The target is a CPCC family cysteine-rich protein from Chryseobacterium.

Target sequence: MKDIFEFKASVDNDAYRFTEEIVDSFIAFIESKSVFWGGGYSENYIQGSICCDEKLYIDEEDLQNEIVAYFQKLNDNIEVEISIFGVPKIRFDYLQCFCCGYFTIEERGNYQICPVCFWEDDGGRELTKISSPNHMILKEGRENFSRFGACDERFVKYAIKNPEDKFKKGDL

Starting nanobody, numbered sequentially along the chain: EVQLVESGGGLVQAGGSLRLSCAASGSISSGDMMGWYRQAPGKQRVVVASIIDDDFIRYSNSVKGRFTISRDNAKNTVYLQMNSLKPEDTAVYYCWLWDIDYDKYWGQGTQVTVSS

The two are predicted to dock like this:
């Protein structure tokens, strides 16, 4: 079983009450979508996790919309909150940091800070163009890394020894 | 091993504010890098803010001056104060941590929706 998102359907006052009969009907609705609910309820809320078989494909956005519509059809005063679980274990084929040469970048140009040299990846590869987030040209960042172990002398105190034990390095 | 739990997301009108929190379980050192990224529907993930200790702080240009990252090491918590919110800030916001051993951790994400 994998958890795909959480939800909470609630009412603030006496405008509507979740009865056991309504909860049973909700369970039947959820199971008709080949998913399961685990959670709790009271008179003024139903909440919990939606989960499914690990091999099953689920259009999560469509299912979320169906759940919202389900509760809204019951009563206009029901407020539905959807919370997405954390990112699944995603294995990255790391891209090379253009400053230090270690393969540490998950997606090019997403402003990730390289954990080895602290270069902010703006996607720029040109050696002599000023990198706005780094306030220096890439060539300077590379020279600093060679001297100090970080793209900027101010970040040397954060540099961790032996990055080669964790990351592959390539030629720049 | 570290688990990250985000809170503070929700629906807000344009011009409003939200404060996101990310509580970390387990051991966190002052040298760990923490931060936030966001992903809007159909868009690439973008790092929004990063912090090491209380003195290495970076923001993306799109949020600079409006968002503030801060860290309470005693509570193992990082915060993102989001002011002057715009509809284009609508996204799932994820807390992340790179520890000093280069292990990376993510939270489950919290939805921020800014209506016009």

All structures and binding effects described here are computed, not measured.

## Mutant 1: Asp55Gln

Asp55Gln, in CDR2, gives a poorer predicted binder. In the parent, here the starting nanobody, Asp55 forms a salt bridge with target Lys157 and a hydrogen bond with target Tyr158. Glutamine cannot supply the negative charge, which may explain the loss, but the mutant has no reliable modelled placement to check.

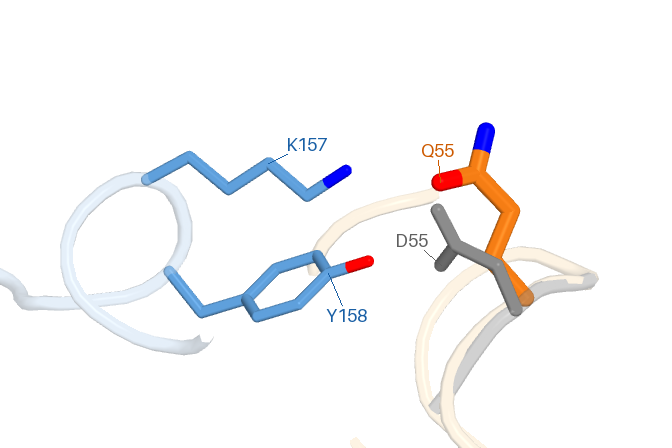
Asp55Gln laid onto the parent's pose by target Lys157 and Tyr158, with the old side chain gray, the new one orange and target residues blue. Throughout, dashed lines are the polar contacts of just the one model drawn; the discussion ignores those that don't recur across predictions.

## Mutant 2: Ile100Leu

Ile100Leu, in CDR3, is computed to be neutral, so the parent stays. Both isomers rest against target Ile160, suggesting that this hydrophobic contact tolerates different branching. The binder moves and its Gln44 loses a hydrogen bond to target Asn110, at no evident net cost.

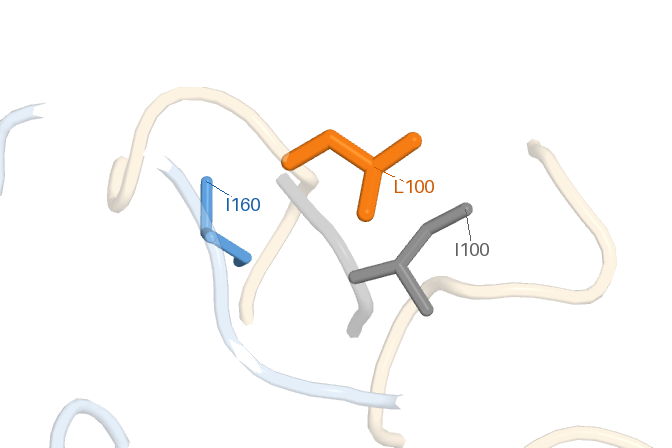
Ile100Leu beside target Ile160.

## Mutant 3: Asp54Ala

The CDR2 replacement Asp54Ala yields a better predicted binder and is carried forward. Neither residue touches the target consistently, and binder Gln44 actually loses its hold on target Asn110 as the pose adjusts. The contacts do not explain the gain.

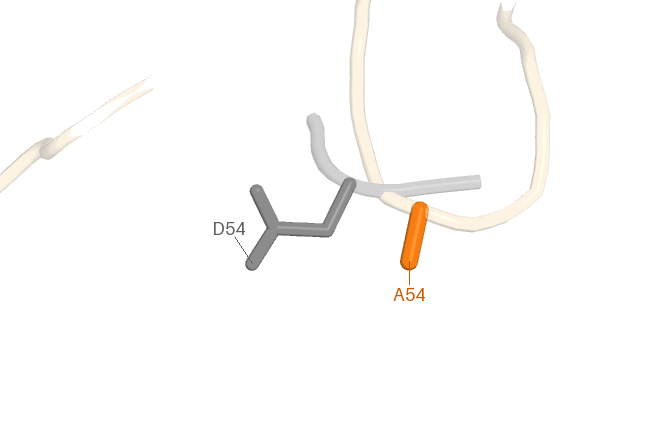
Asp54Ala with the old binder laid onto the new pose, and no target residue near enough to draw.

## Mutant 4: Gly31Ile

Gly31Ile, in CDR1, is computed to be favorable, and this mutant becomes the parent. Glycine makes no steady contact, whereas isoleucine reaches target Tyr158 and Ile160, plausibly burying nonpolar surface. CDR3 also resettles: Tyr102 trades its contacts with target Ile160 for Lys161, and binder Asp101 forms a salt bridge with that lysine.

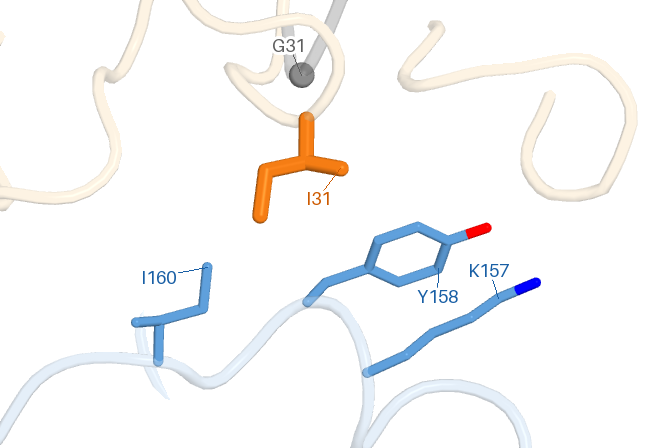
Gly31Ile with target Lys157, Tyr158 and Ile160.

## Mutant 5: Ser50Asp

With Ser50Asp in CDR2, the nanobody is a poorer predicted binder. Both side chains only graze target Ile113, but the binder shifts: its Met33 leaves Ile113, and its Ile31 leaves target Tyr158 and Ile160. A carboxylate may be hard to accommodate beside this nonpolar surface.

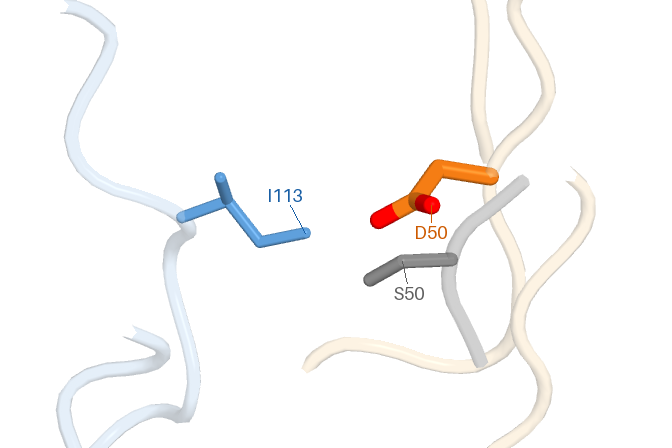
Ser50Asp near target Ile113.

## Mutant 6: Tyr102Asp

Tyr102Asp, in CDR3, is computed to be strongly unfavorable. The parent's tyrosine lies against target Pro115, Val116, Lys161, Pro163, Lys166 and Phe167, and hydrogen-bonds to the Lys161 backbone. No dependable pose emerges for the mutant. A short, charged side chain probably cannot stand in for the ring, even with lysines nearby.

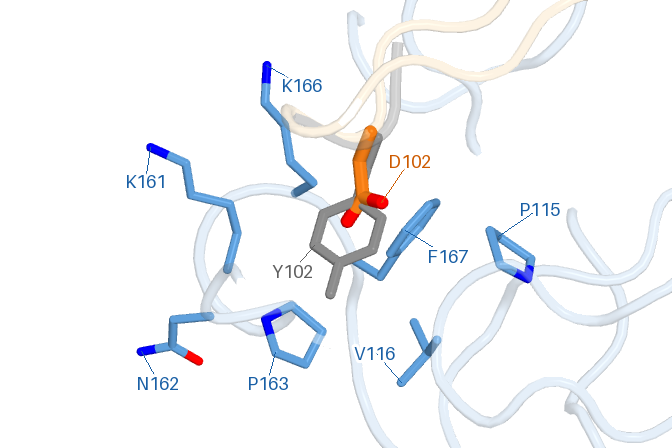
Tyr102Asp laid onto the parent's pose among target Pro115, Val116, Lys161, Pro163, Lys166 and Phe167.

## Mutant 7: Phe56Met

Phe56Met, in CDR2, makes a much poorer predicted binder. Phe56 nestles among target Ile113, Phe118, Phe155 and Tyr158, while the mutant cannot be placed with confidence. Methionine is also hydrophobic, so this aromatic cluster seems to need the flat, rigid shape of a ring.

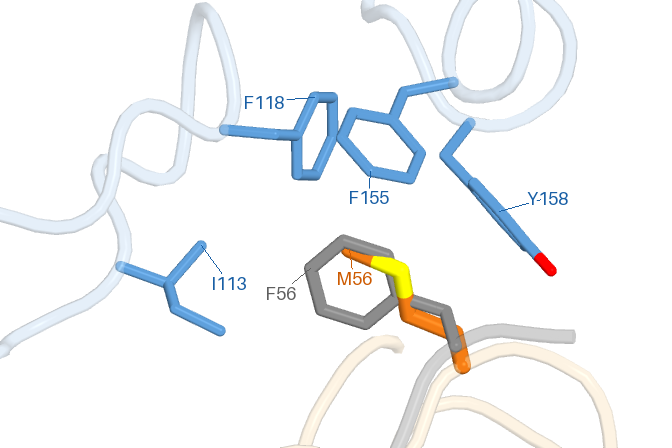
Phe56Met with target Ile113, Phe118, Phe155 and Tyr158.

## Mutant 8: Tyr102Lys

The replacement Tyr102Lys is computed to be unfavorable. Lysine touches target Ile160 and Phe167 but gives up the tyrosine's other contacts, including the backbone hydrogen bond. The salt bridge from binder Asp101 to target Lys161 also breaks. A flexible chain apparently covers only part of the surface that the ring fills.

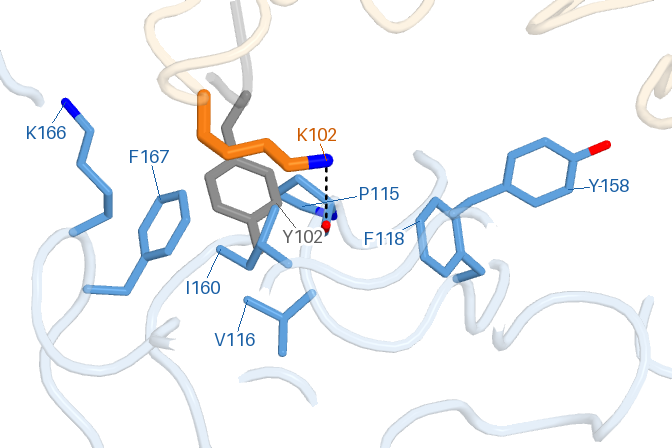
Tyr102Lys with target Pro115, Val116, Ile160, Lys166 and Phe167.

## Mutant 9: Trp98Phe

A much poorer predicted binder results from Trp98Phe in CDR3. Tryptophan spans target Pro115 and Phe167, while phenylalanine keeps only Pro115. In the altered pose, binder Ile31, Val47 and Ile52 lose contact with target Tyr158, Gln112 and Phe118, respectively. Aromatic character alone is not enough, and the larger ring may help seat the whole nanobody.

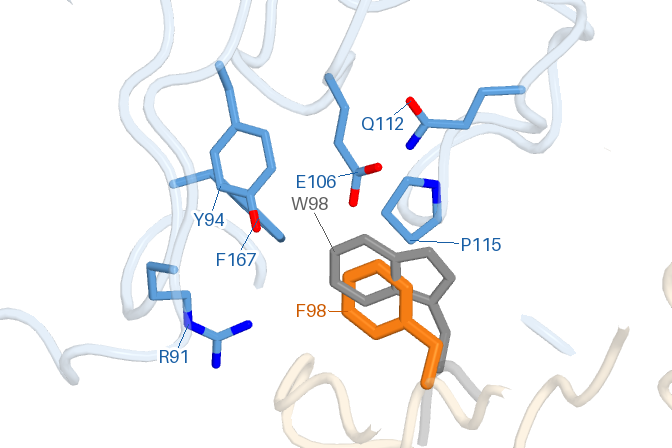
Trp98Phe with target Tyr94, Gln112, Pro115 and Phe167.

## Mutant 10: Lys104Gln

Lys104Gln, also in CDR3, is computed to be unfavorable. The salt bridge to target Glu106 becomes a hydrogen bond, presumably a weaker attraction. The binder reorients, and new contacts from its Tyr105 and Gln108 to target Val87 and Phe85 do not compensate.

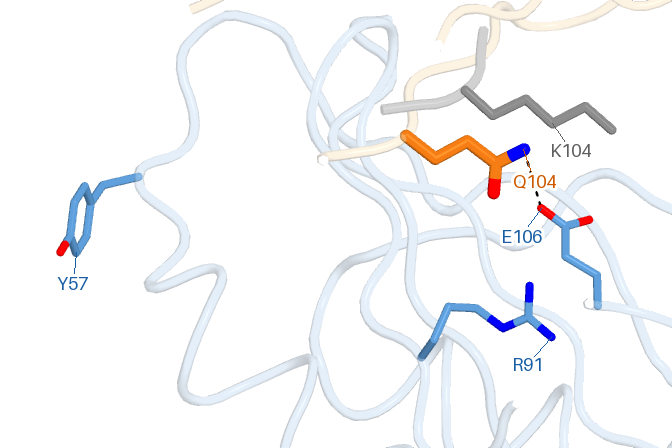
Lys104Gln with target Tyr57, Arg91 and Glu106.

## Mutant 11: Tyr102Gln

Tyr102Gln leaves the nanobody a far poorer predicted binder. Glutamine meets target Ile160, Lys166 and Phe167, but loses Pro115, Val116, Lys161, Pro163 and the backbone hydrogen bond. Since a neutral side chain also fares badly here, the missing ring is a likelier common cause than added charge.

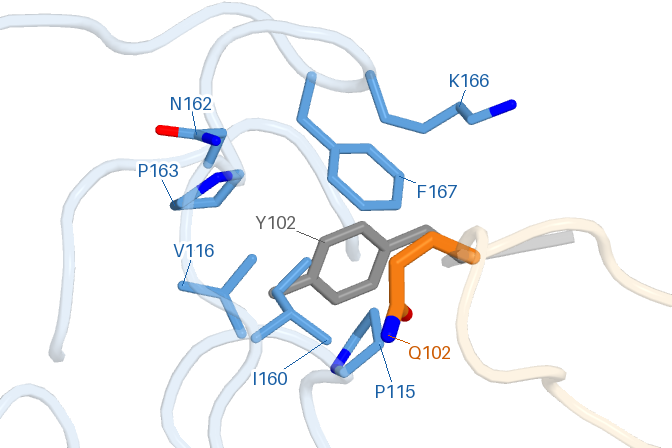
Tyr102Gln with target Pro115, Val116, Ile160, Pro163, Lys166 and Phe167.

## Mutant 12: Lys104Leu

Lys104Leu produces a poorer predicted binder. Leucine still leans on target Glu106, but it cannot form the lysine's salt bridge. Nonpolar contact appears to be an inadequate substitute for pairing with the carboxylate.

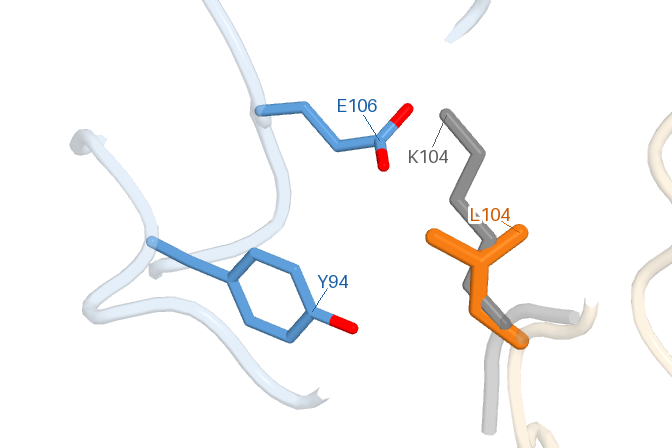
Lys104Leu near target Tyr94 and Glu106, with the old binder laid onto the new pose.

## Mutant 13: Met33His

In CDR1, Met33His is computed to be unfavorable. Methionine lies against target Ile113 and Phe118, whereas histidine finds no steady partner. Binder Ile31 also slips off target Tyr158 and Ile160. The stiffer, more polar imidazole probably suits this hydrophobic patch less well.

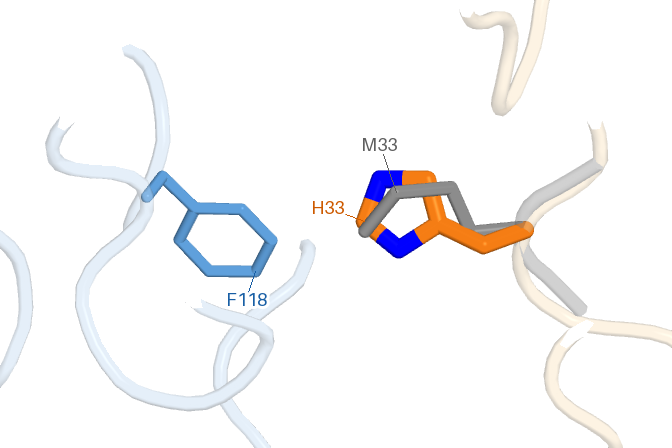
Met33His near target Phe118, with the old binder laid onto the new pose.

## Mutant 14: Lys104Asn

The Lys104Asn mutant is a poorer predicted binder. Like glutamine, asparagine hydrogen-bonds to target Glu106 in place of the salt bridge, and contacts from binder Ile31 and Asp101 are lost. Both amides and leucine lack lysine's positive charge, which points to charge as the useful feature.

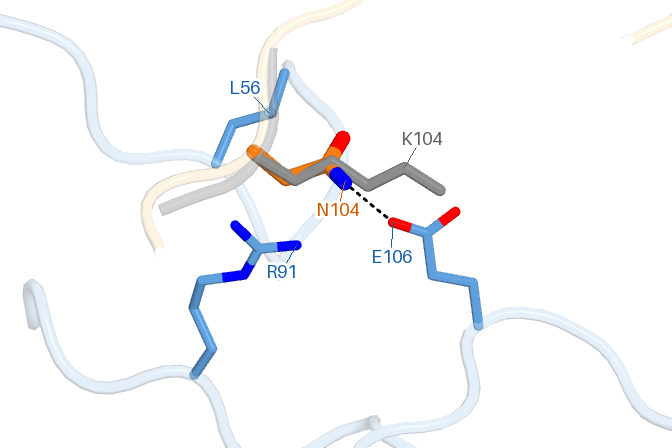
Lys104Asn with target Leu56, Arg91 and Glu106, and the old binder laid onto the new pose.

## Mutant 15: Asp32Trp

Asp32Trp, in CDR1, is computed to be favorable and gives the new parent. Aspartate has no steady contact, but tryptophan fits against target Pro115, Phe118 and Ile160 and hydrogen-bonds to the Tyr158 backbone. The indole offers both a broad nonpolar face and a hydrogen-bond donor. These seem to outweigh the loss of binder Ile31's contacts and of binder Ile52's contact with Phe118. Binder Tyr102 returns to target Ile160.

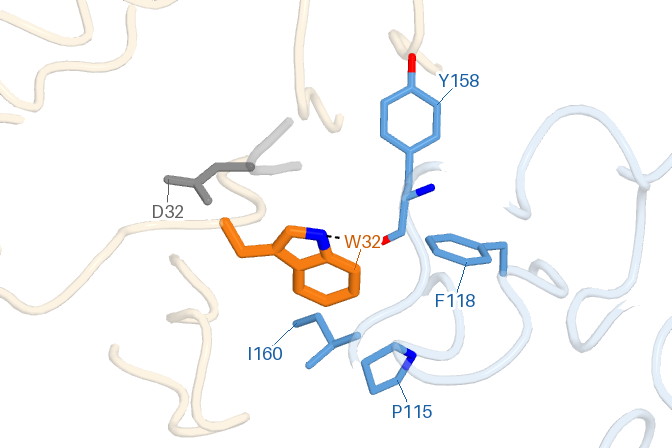
Asp32Trp with target Pro115, Phe118, Tyr158 and Ile160.

## Mutant 16: Tyr102Val

Tyr102Val gives a poorer predicted binder than this parent, which is retained. Valine keeps target Ile160 and Phe167 but loses Pro115, Val116, Pro163, Lys166 and the hydrogen bond to the Ile160 backbone. A regained salt bridge from binder Asp55 to target Lys157 does not make up the difference. Hydrophobicity without the tyrosine's reach appears insufficient.

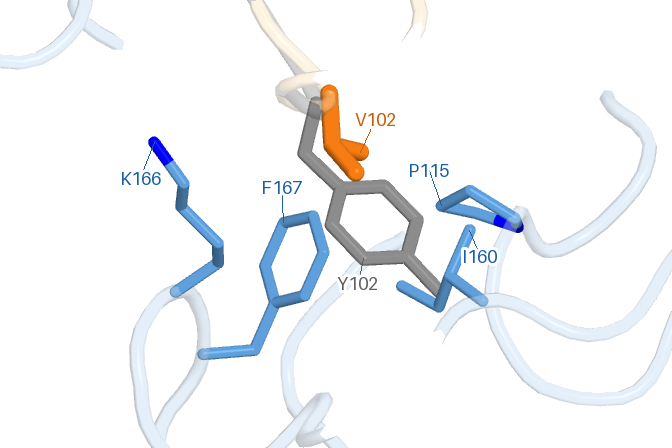
Tyr102Val with target Pro115, Ile160, Lys166 and Phe167, and the old binder laid onto the new pose.

## The resulting design

The best design is Gly31Ile/Asp32Trp/Asp54Ala. It is a far better predicted binder than the starting nanobody, although its modelled interface is only moderately certain.

Final sequence: EVQLVESGGGLVQAGGSLRLSCAASGSISSIWMMGWYRQAPGKQRVVVASIIDADFIRYSNSVKGRFTISRDNAKNTVYLQMNSLKPEDTAVYYCWLWDIDYDKYWGQGTQVTVSS

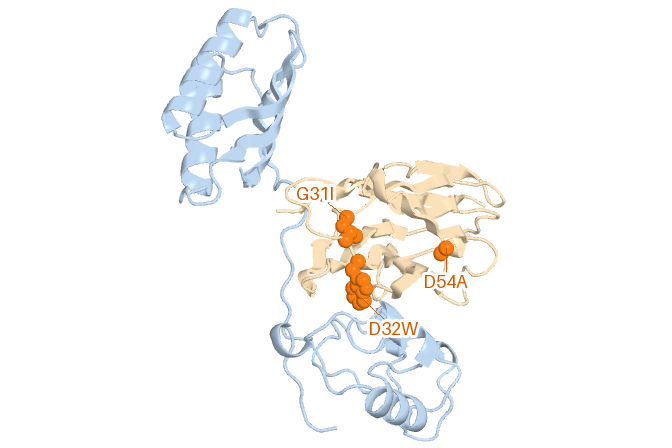
The whole final complex, with the target pale blue, the binder pale orange and the side chains that differ from the start as orange spheres.

## What the target wants

The predictions favor large aromatic side chains on the target's nonpolar surface. Binder Phe56 serves the cluster of Ile113, Phe118, Phe155 and Tyr158, and binder Trp98 spans Pro115 and Phe167. Binder Tyr102 covers Pro115, Val116, Ile160, Pro163 and Phe167, while Trp32 adds a ring against Pro115, Phe118 and Ile160. These last two also hydrogen-bond to the target backbone.

Around this core, the models prefer methionine to histidine at binder position 33 and accept isoleucine or leucine at 100. They favor a positive charge at 104, opposite target Glu106. Framework residues Gln44, Arg45 and Val47 meet the target stretch from Glu107 to Gln112, but their side chains remain untested. Ile31, Ala54 and Asp55 are each preferred where tested, though none keeps a steady contact in the final model.

The changes to avoid, by these predictions, are shrinking or removing the rings at binder positions 56, 98 and 102, placing an acid at 50, and neutralizing Lys104.